Mutating a nanobody against a Flavobacteriaceae HPt domain-containing protein

The starting design is a nanobody (VHH) that sits against a helical surface of its target, an HPt domain-containing protein from Flavobacteriaceae. All structures and outcomes here are computed predictions, and none comes from an experiment.

Target sequence: METPNLKVIQQYAQGDAETEKILLDIVIEEFPEEKENYYLHLEAKDSKKTQEAVHKIKHKISILGLEKSYEIANTYEANLLENNFDLQNEFHQILENITSFIASL

Starting nanobody: QVQLQESGGGLVQAGGSLRLSCAASGTISKIRSMGWYRQAPGKEREFVATINRYRNTAYADSVKGRFTISRDNAKNTVYLQMNSLKPEDTAVYYCAVKLSYYTEDLYWGQGTQVTVSS

Here is the predicted structure of the unmutated complex.
Amino acid sequence: METPNLKVIQQYAQGDAETEKILLDIVIEEFPEEKENYYLHLEAKDSKKTQEAVHKIKHKISILGLEKSYEIANTYEANLLENNFDLQNEFHQILENITSFIASL
Amino acid sequence: QVQLQESGGGLVQAGGSLRLSCAASGTISKIRSMGWYRQAPGKEREFVATINRYRNTAYADSVKGRFTISRDNAKNTVYLQMNSLKPEDTAVYYCAVKLSYYTEDLYWGQGTQVTVSS
Repeated sequence: METPNLKVIQQYAQGDAETEKILLDIVIEEFPEEKENYYLHLEAKDSKKTQEAVHKIKHKISILGLEKSYEIANTYEANLLENNFDLQNEFHQILENITSFIASL
Repeated sequence: QVQLQESGGGLVQAGGSLRLSCAASGTISKIRSMGWYRQAPGKEREFVATINRYRNTAYADSVKGRFTISRDNAKNTVYLQMNSLKPEDTAVYYCAVKLSYYTEDLYWGQGTQVTVSS
């Protein structure tokens, strides 16, 4: 299972610990609402709004160094544009991996 | 255990307005979203609107621009303001809560009748 990490954040911060904390704090603060908004639109079966929610969450997937998960999210996003929900369960597992990572901090 | 109490249904002329309320009590800390579904005679129950604790909202296409969902977190109550009502909106409206993202299970109120006459 692919594990979230801080390598991308560290690259963006260029070794500045304060910048690393700011970037990580943004992820911690924003991800929970992004996750709940995704499930809200999924409940409505609104594939376009669900795709937009996935697109927003991809930024968090990327900054947490989740390269394989990012490709899954890309494919799921493309599926949603075609009103296709394939890879929904795989995407939900990615959300739980990130949730667990944030809780461990 | 969550308990749901709907109110606000009734008879209204086309073009009129109604406001539905649903108060939740009991084990409310587990509620992820609250919303409304409706069932017209002889039809399947269909999604109307939902709102989460961040006040993000989603609506069925058939009600966008006419219905507004809102919530009062202090009272654990959601409201559905229904404007520009049409005969096609006639249905039993059910309050529904989602307690988990990992199942499609919804927990339902008893329903309130909305009847829109022409």

Numbering runs sequentially along each chain, without an antibody scheme. Target residues are always marked as such, and all others are the nanobody's.

In CDR2, Y54 lies across target P32, E33 and E36, R53 forms a salt bridge with target E36, and N56 hydrogen-bonds to target E33. T50, N52 and A58 gather around target L40. Target E43 accepts hydrogen bonds from S33, Y37 and T50, with K98 alongside. In CDR3, Y101 and Y102 hydrogen-bond to target E36 and E96 respectively. From the framework, F47 meets target A44 and K64 pairs with target D46. This design is the current lead as the steps begin.

Problem 1. What does L106Y, in CDR3, do?

Solution. It is predicted to leave binding about the same, and the current lead stays. Leucine and tyrosine both only graze target E43. Y102 picks up a contact with target H92, without evident benefit.

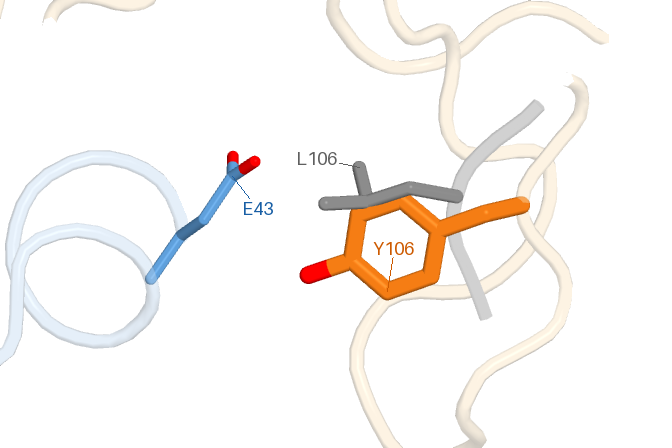
L106Y near target E43, with the old side chain gray, the new one orange and the target residue blue. Each close-up shows one of several predicted models, with close polar atoms joined by dashes; the text follows the consensus of the predictions, so the two can differ.

Problem 2. How do R32A and S33I fare together in CDR1?

Solution. The pair is predicted to impair binding greatly and is dropped. In the current lead, R32 brushes target E36 and S33 hydrogen-bonds to target E43. The variant cannot be placed reliably. Isoleucine may crowd the glutamate, or an acidic surface may miss the arginine's charge, but this step cannot separate the two.

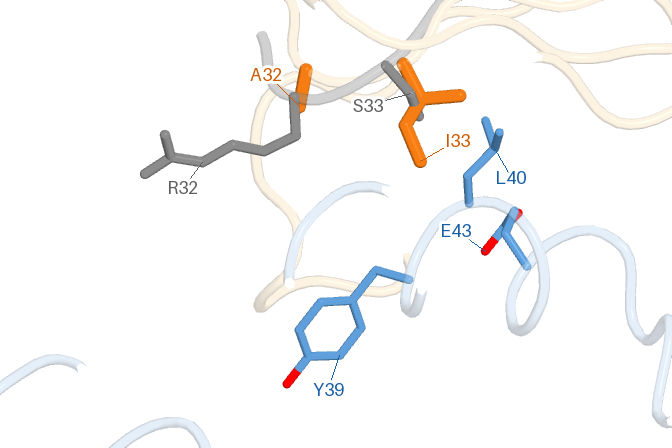
S33I and R32A, with target Y39, L40 and E43.

Problem 3. What follows from T57I in CDR2 with Y102H in CDR3?

Solution. Predicted binding is essentially unchanged, and neither mutation is kept. Position 57 stays at the fringe of target L40 and H41. Histidine still rests against target E96 but lacks the tyrosine's hydrogen bond, and T50 loses its bond to target E43. Neither bond appears essential.

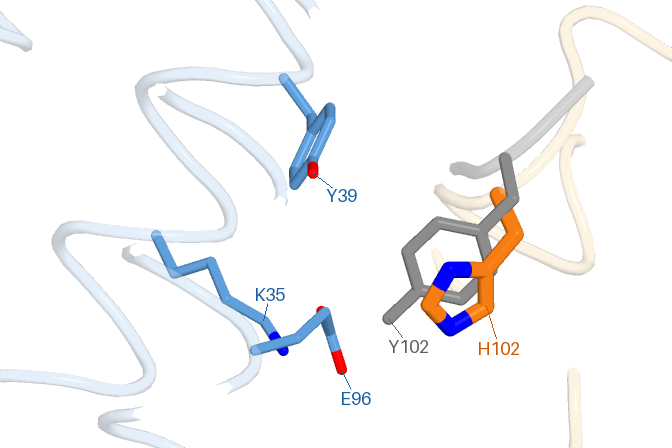
Y102H, with target K35, Y39 and E96.

Problem 4. What is the effect of T50W in CDR2?

Solution. This mutation is predicted to impair binding severely, so threonine stays. T50 fits against target L40 and E43 and hydrogen-bonds to the latter. With tryptophan, no dependable arrangement emerges. Since step 3 tolerates losing that bond, the bulk of the indole is the likelier cause.

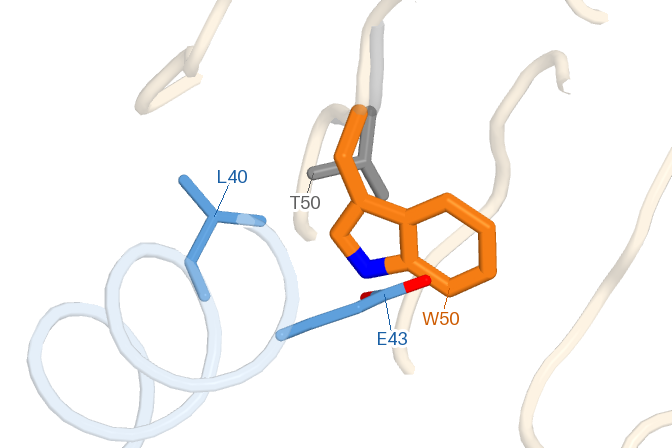
T50W laid onto the earlier design's pose, with target L40 and E43.

Problem 5. How does CDR2 respond to I51V with Y54L?

Solution. Together they are predicted to impair binding sharply, and both are discarded. The variant's placement is uncertain. I51 has only marginal contact with target L40, whereas Y54 covers target P32, E33 and E36. Suspicion therefore falls on the lost ring, though the pair does not isolate it.

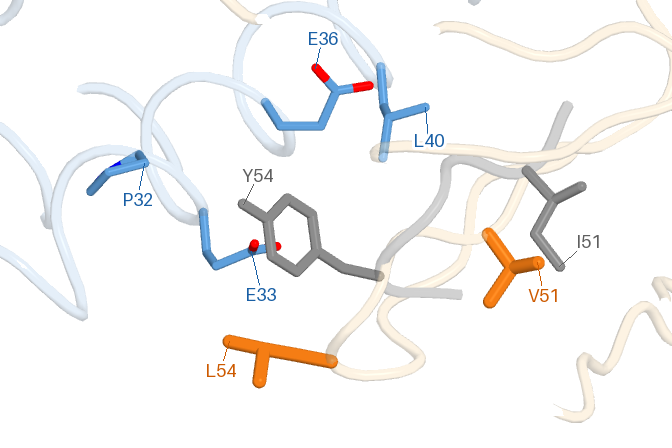
Y54L and I51V, with target P32, E33, E36 and L40.

Problem 6. What happens with Y54T alone?

Solution. Y54T is predicted to impair binding greatly and is not kept. The nanobody no longer docks convincingly. A short, branched threonine probably cannot replace a flat ring spread over the target's proline and the carbon stems of its glutamates.

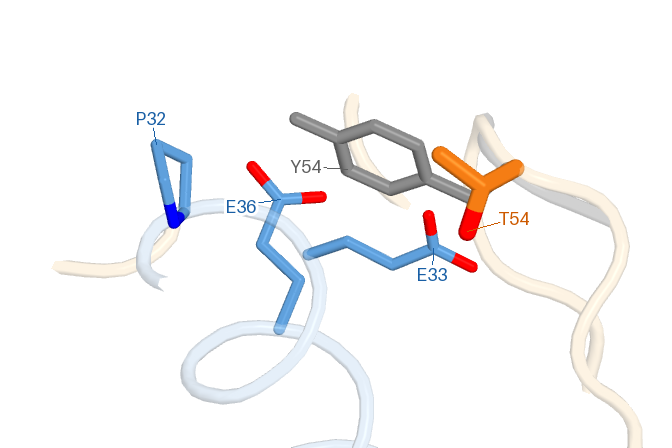
Y54T laid onto the earlier design's pose, with target P32, E33 and E36.

Problem 7. How does N52M, in CDR2, compare with the current lead?

Solution. Methionine is predicted to impair binding heavily, so N52 remains. The asparagine nestles against target L40, while the variant has no trustworthy placement. A hydrophobic residue might seem a good partner for leucine, but this spot may need a shorter or more polar one.

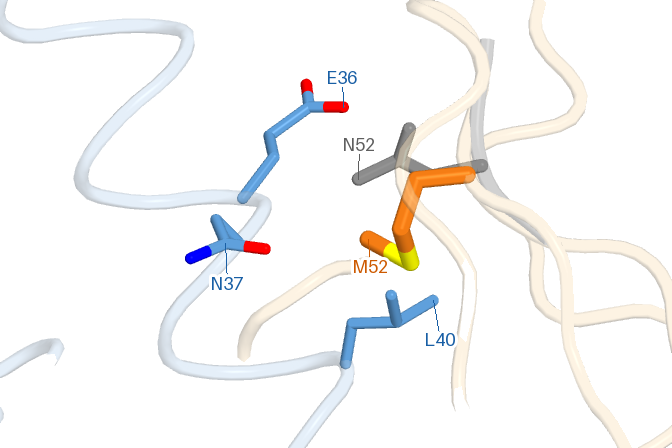
N52M laid onto the earlier design's pose, with target E36, N37 and L40.

Problem 8. What does S33G do in CDR1?

Solution. Predicted binding holds steady, and serine stays. Glycine gives up the hydrogen bond to target E43 and makes no lasting contact. That bond thus looks dispensable, which suggests that step 2 suffers from isoleucine's bulk, the loss of R32, or both.

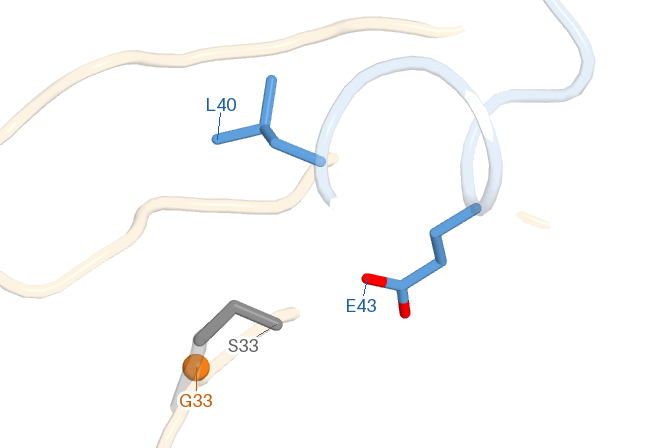
S33G, with target L40 and E43.

Problem 9. What comes of Y54N?

Solution. It is predicted to impair binding drastically and is set aside. The complex becomes too uncertain for its contacts to be read. Asparagine can form hydrogen bonds, as tyrosine can, so the missing property is probably the broad face that covers target P32, E33 and E36.

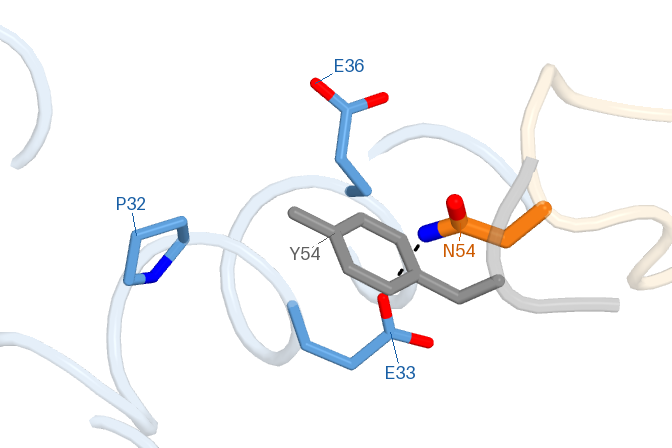
Y54N, with target P32, E33 and E36.

Problem 10. How does Y102D fare in CDR3?

Solution. Y102D is predicted to improve binding, and the variant becomes the current lead. The tyrosine's packing and hydrogen bond with target E96 give way to a negative charge near that same glutamate. Like charges should repel, so the contacts do not explain the gain.

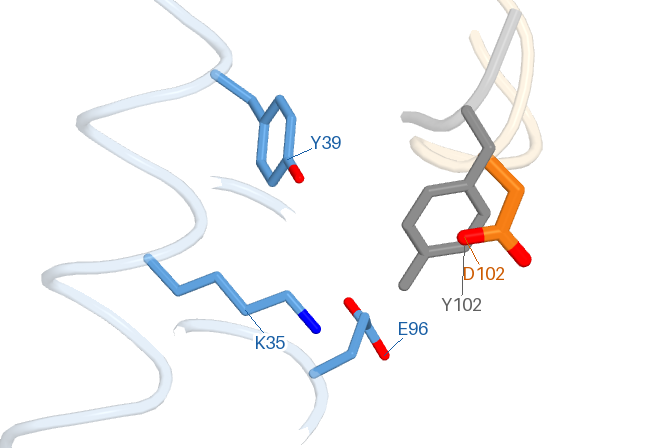
Y102D, with target K35, Y39 and E96.

Problem 11. What results from N52Q and T57D in CDR2, plus D102E?

Solution. The trio is predicted to impair binding greatly and is rejected. No reliable complex is obtained. Glutamine lengthens the residue against target L40, echoing N52M. T57D adds negative charge facing an acidic target, and D102E could bring its charge nearer target E96. Any of these might contribute.

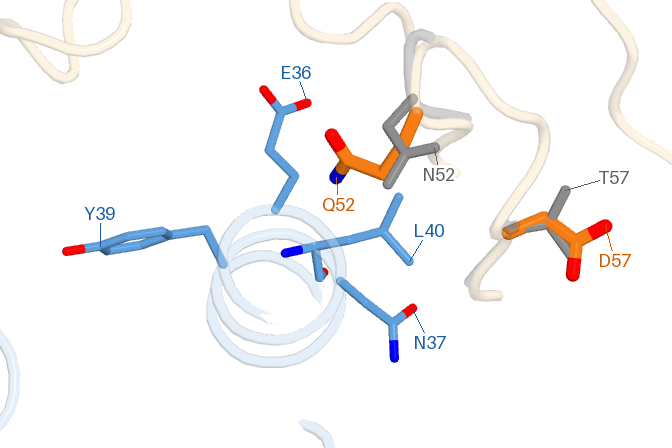
N52Q and T57D laid onto the earlier design's pose, with target E36, N37, Y39 and L40.

Problem 12. What do Y54F in CDR2 and T103V in CDR3 do together?

Solution. They are predicted to improve binding, and both join Y102D in the current lead. Phenylalanine still covers target P32, E33 and E36, so the hydroxyl seems unnecessary. N52 and N56 gain hydrogen bonds to target N37, and R32 replaces R53 as the salt-bridge partner of target E36. Position 103 has no consistent contact before or after. CDR2 may be settling more snugly, but neither mutation can take sole credit.

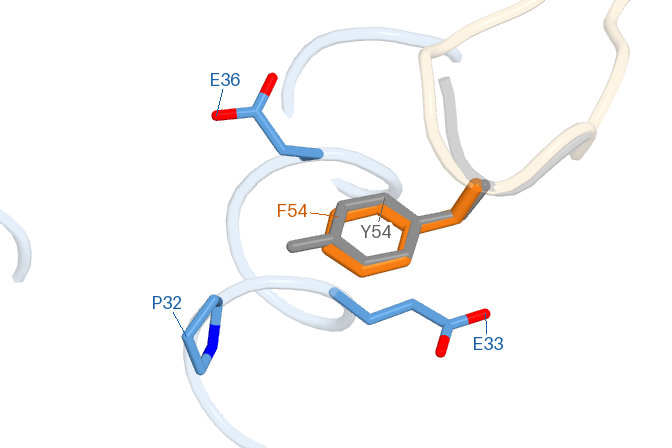
Y54F, with target P32, E33 and E36.

Problem 13. What is the effect of F54M?

Solution. The swap is predicted to impair binding severely, and F54 is retained. Methionine reaches target E33 and E36 but misses target P32. N52 and N56 lose their hydrogen bonds to target N37, and N56 also loses its bond to target E33. Hydrophobicity alone seems insufficient, perhaps because a rigid ring also positions the neighboring loop residues.

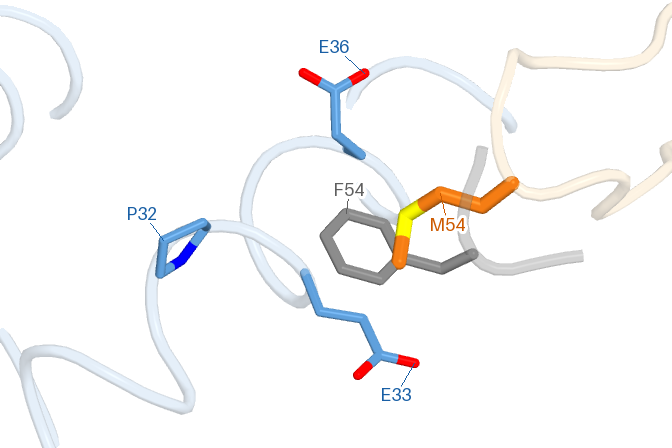
F54M, with target P32, E33 and E36.

Problem 14. How does F54S fare alongside K98R in CDR3?

Solution. This combination is predicted to impair binding greatly, leaving the current lead in place. Serine trades the ring's packing for a hydrogen bond to target E33, while N52 and N56 lose their bonds to target N37. R98 only skims target E43, against which lysine rests. Given the single mutations at 54, the missing ring is the likely cause.

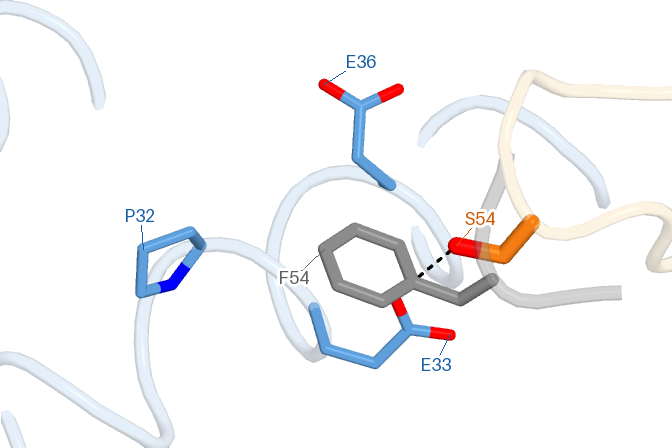
F54S, with target P32, E33 and E36.

Problem 15. What happens with R53I in CDR2, plus K98R and E104S in CDR3?

Solution. The set is predicted to improve binding, and all three enter the current lead. I53 leans on target E36, which R53 by now only brushes. R98 forms a salt bridge with target E43, a pairing well suited to arginine's flat guanidinium group. Position 104 has no steady contact either way, though removing an acid may suit this target.

Elsewhere, V103 settles against target Y39 and L42. Target E43 gains a hydrogen bond from S33 while losing those from Y37 and T50 and its contact with F47. The credit cannot be divided, but K98R shows that a mutation from a discarded combination can belong in a better one.

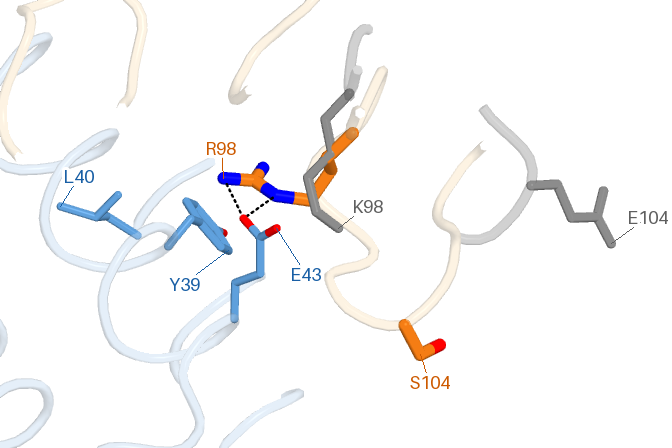
K98R and E104S, with target Y39, L40 and E43.

Problem 16. What does V103R do?

Solution. Arginine here is predicted to impair binding, so valine stays. V103 lies against target Y39, L42 and E43, whereas R103 finds no stable partner, and Y101 loses contact with target K35. Target E43 returns to Y37, F47 and T50 and loses its bond from S33. A compact nonpolar side chain seems to suit the target's tyrosine and leucine better than a long charged one.

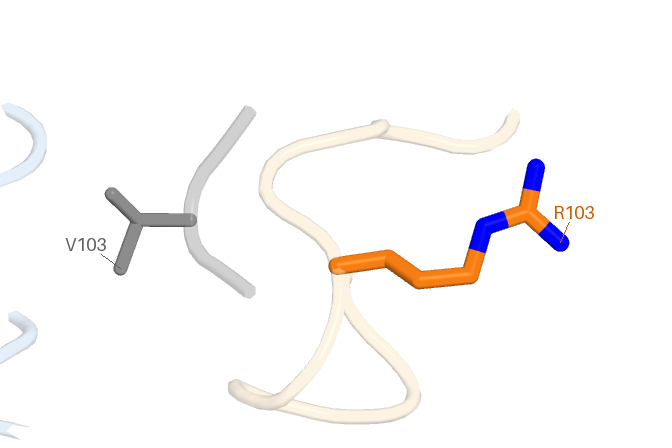
V103R, with the old binder laid onto the new pose.

Problem 17. What follows from F54K and T57P in CDR2, with S100G in CDR3?

Solution. These mutations are predicted to impair binding sharply, and none is kept. Lysine retains only target E33 from the ring's footprint, and the hydrogen bonds from N52 and N56 to target N37 disappear. P57 stays peripheral, near target L40, and position 100 has no lasting contact in either form. An opposite charge apparently cannot replace the ring, although proline and glycine may also disturb their loops.

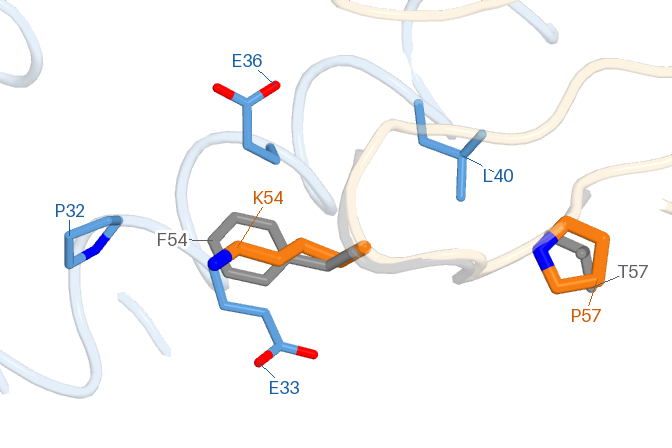
F54K and T57P, with target P32, E33, E36 and L40.

Problem 18. How do F54L, N56S and A58Y fare together in CDR2?

Solution. They are predicted to impair binding greatly and are dropped. With no credible placement, the reasons must be inferred from the current lead. Leucine removes the ring, serine may be too short to reach both target E33 and N37, and tyrosine may crowd target L40 where alanine fits.

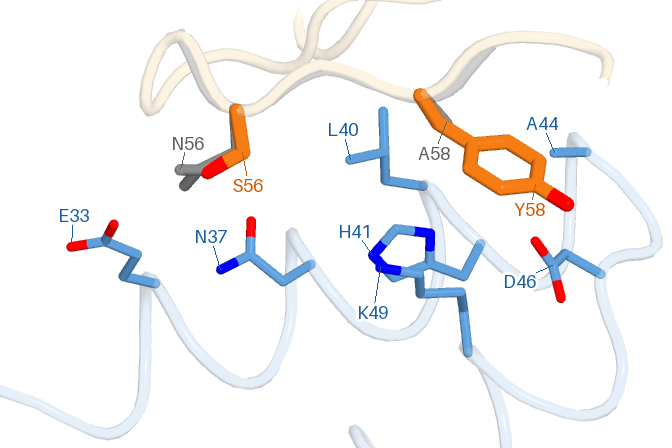
A58Y and N56S laid onto the earlier design's pose, with target residues including E33, N37, L40 and H41.

The best design overall comes from step 15. It carries R53I, Y54F, K98R, Y102D, T103V and E104S, which together are predicted to improve binding greatly over the start, and its interface is modelled with confidence.

Final nanobody: QVQLQESGGGLVQAGGSLRLSCAASGTISKIRSMGWYRQAPGKEREFVATINIFRNTAYADSVKGRFTISRDNAKNTVYLQMNSLKPEDTAVYYCAVRLSYDVSDLYWGQGTQVTVSS

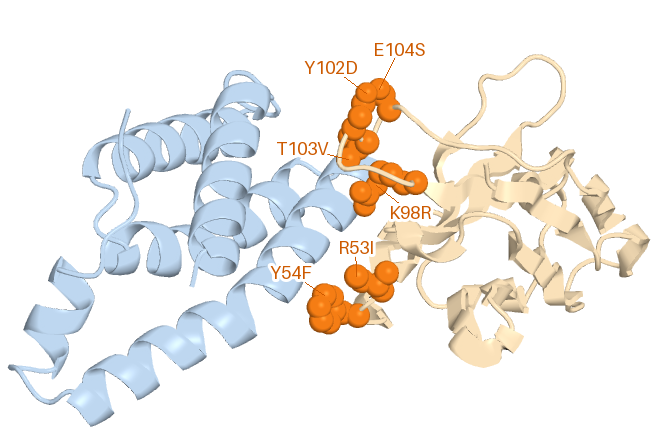
The whole final complex, with the target pale blue, the nanobody pale orange and side chains that differ from the start as orange spheres.

Against this target, the predictions most clearly favor an aromatic ring at nanobody position 54, lying over target P32, E33 and E36. Phenylalanine and tyrosine both serve, while every variant without a ring there fares far worse. Beside it, the best design uses the short amides N52 and N56 to hydrogen-bond to target N37, and the small T50 and A58 to accommodate target L40.

The favored design also meets the target's glutamates with arginines, R32 at target E36 and R98 at target E43. Y101 spans target K35, E36 and Y39, I53 rests on target E36, and the compact, nonpolar V103 covers target Y39 and L42. Several of these arrive in combination, so their separate worth is uncertain. Aspartate is preferred to tyrosine at 102, for reasons the contacts do not reveal.

The predictions argue against bulk at 50, longer side chains at 52, arginine at 103 and, above all, a non-aromatic residue at 54. They tolerate the loss of an individual hydrogen bond to target E43 or E96 much better than changes to this close packing.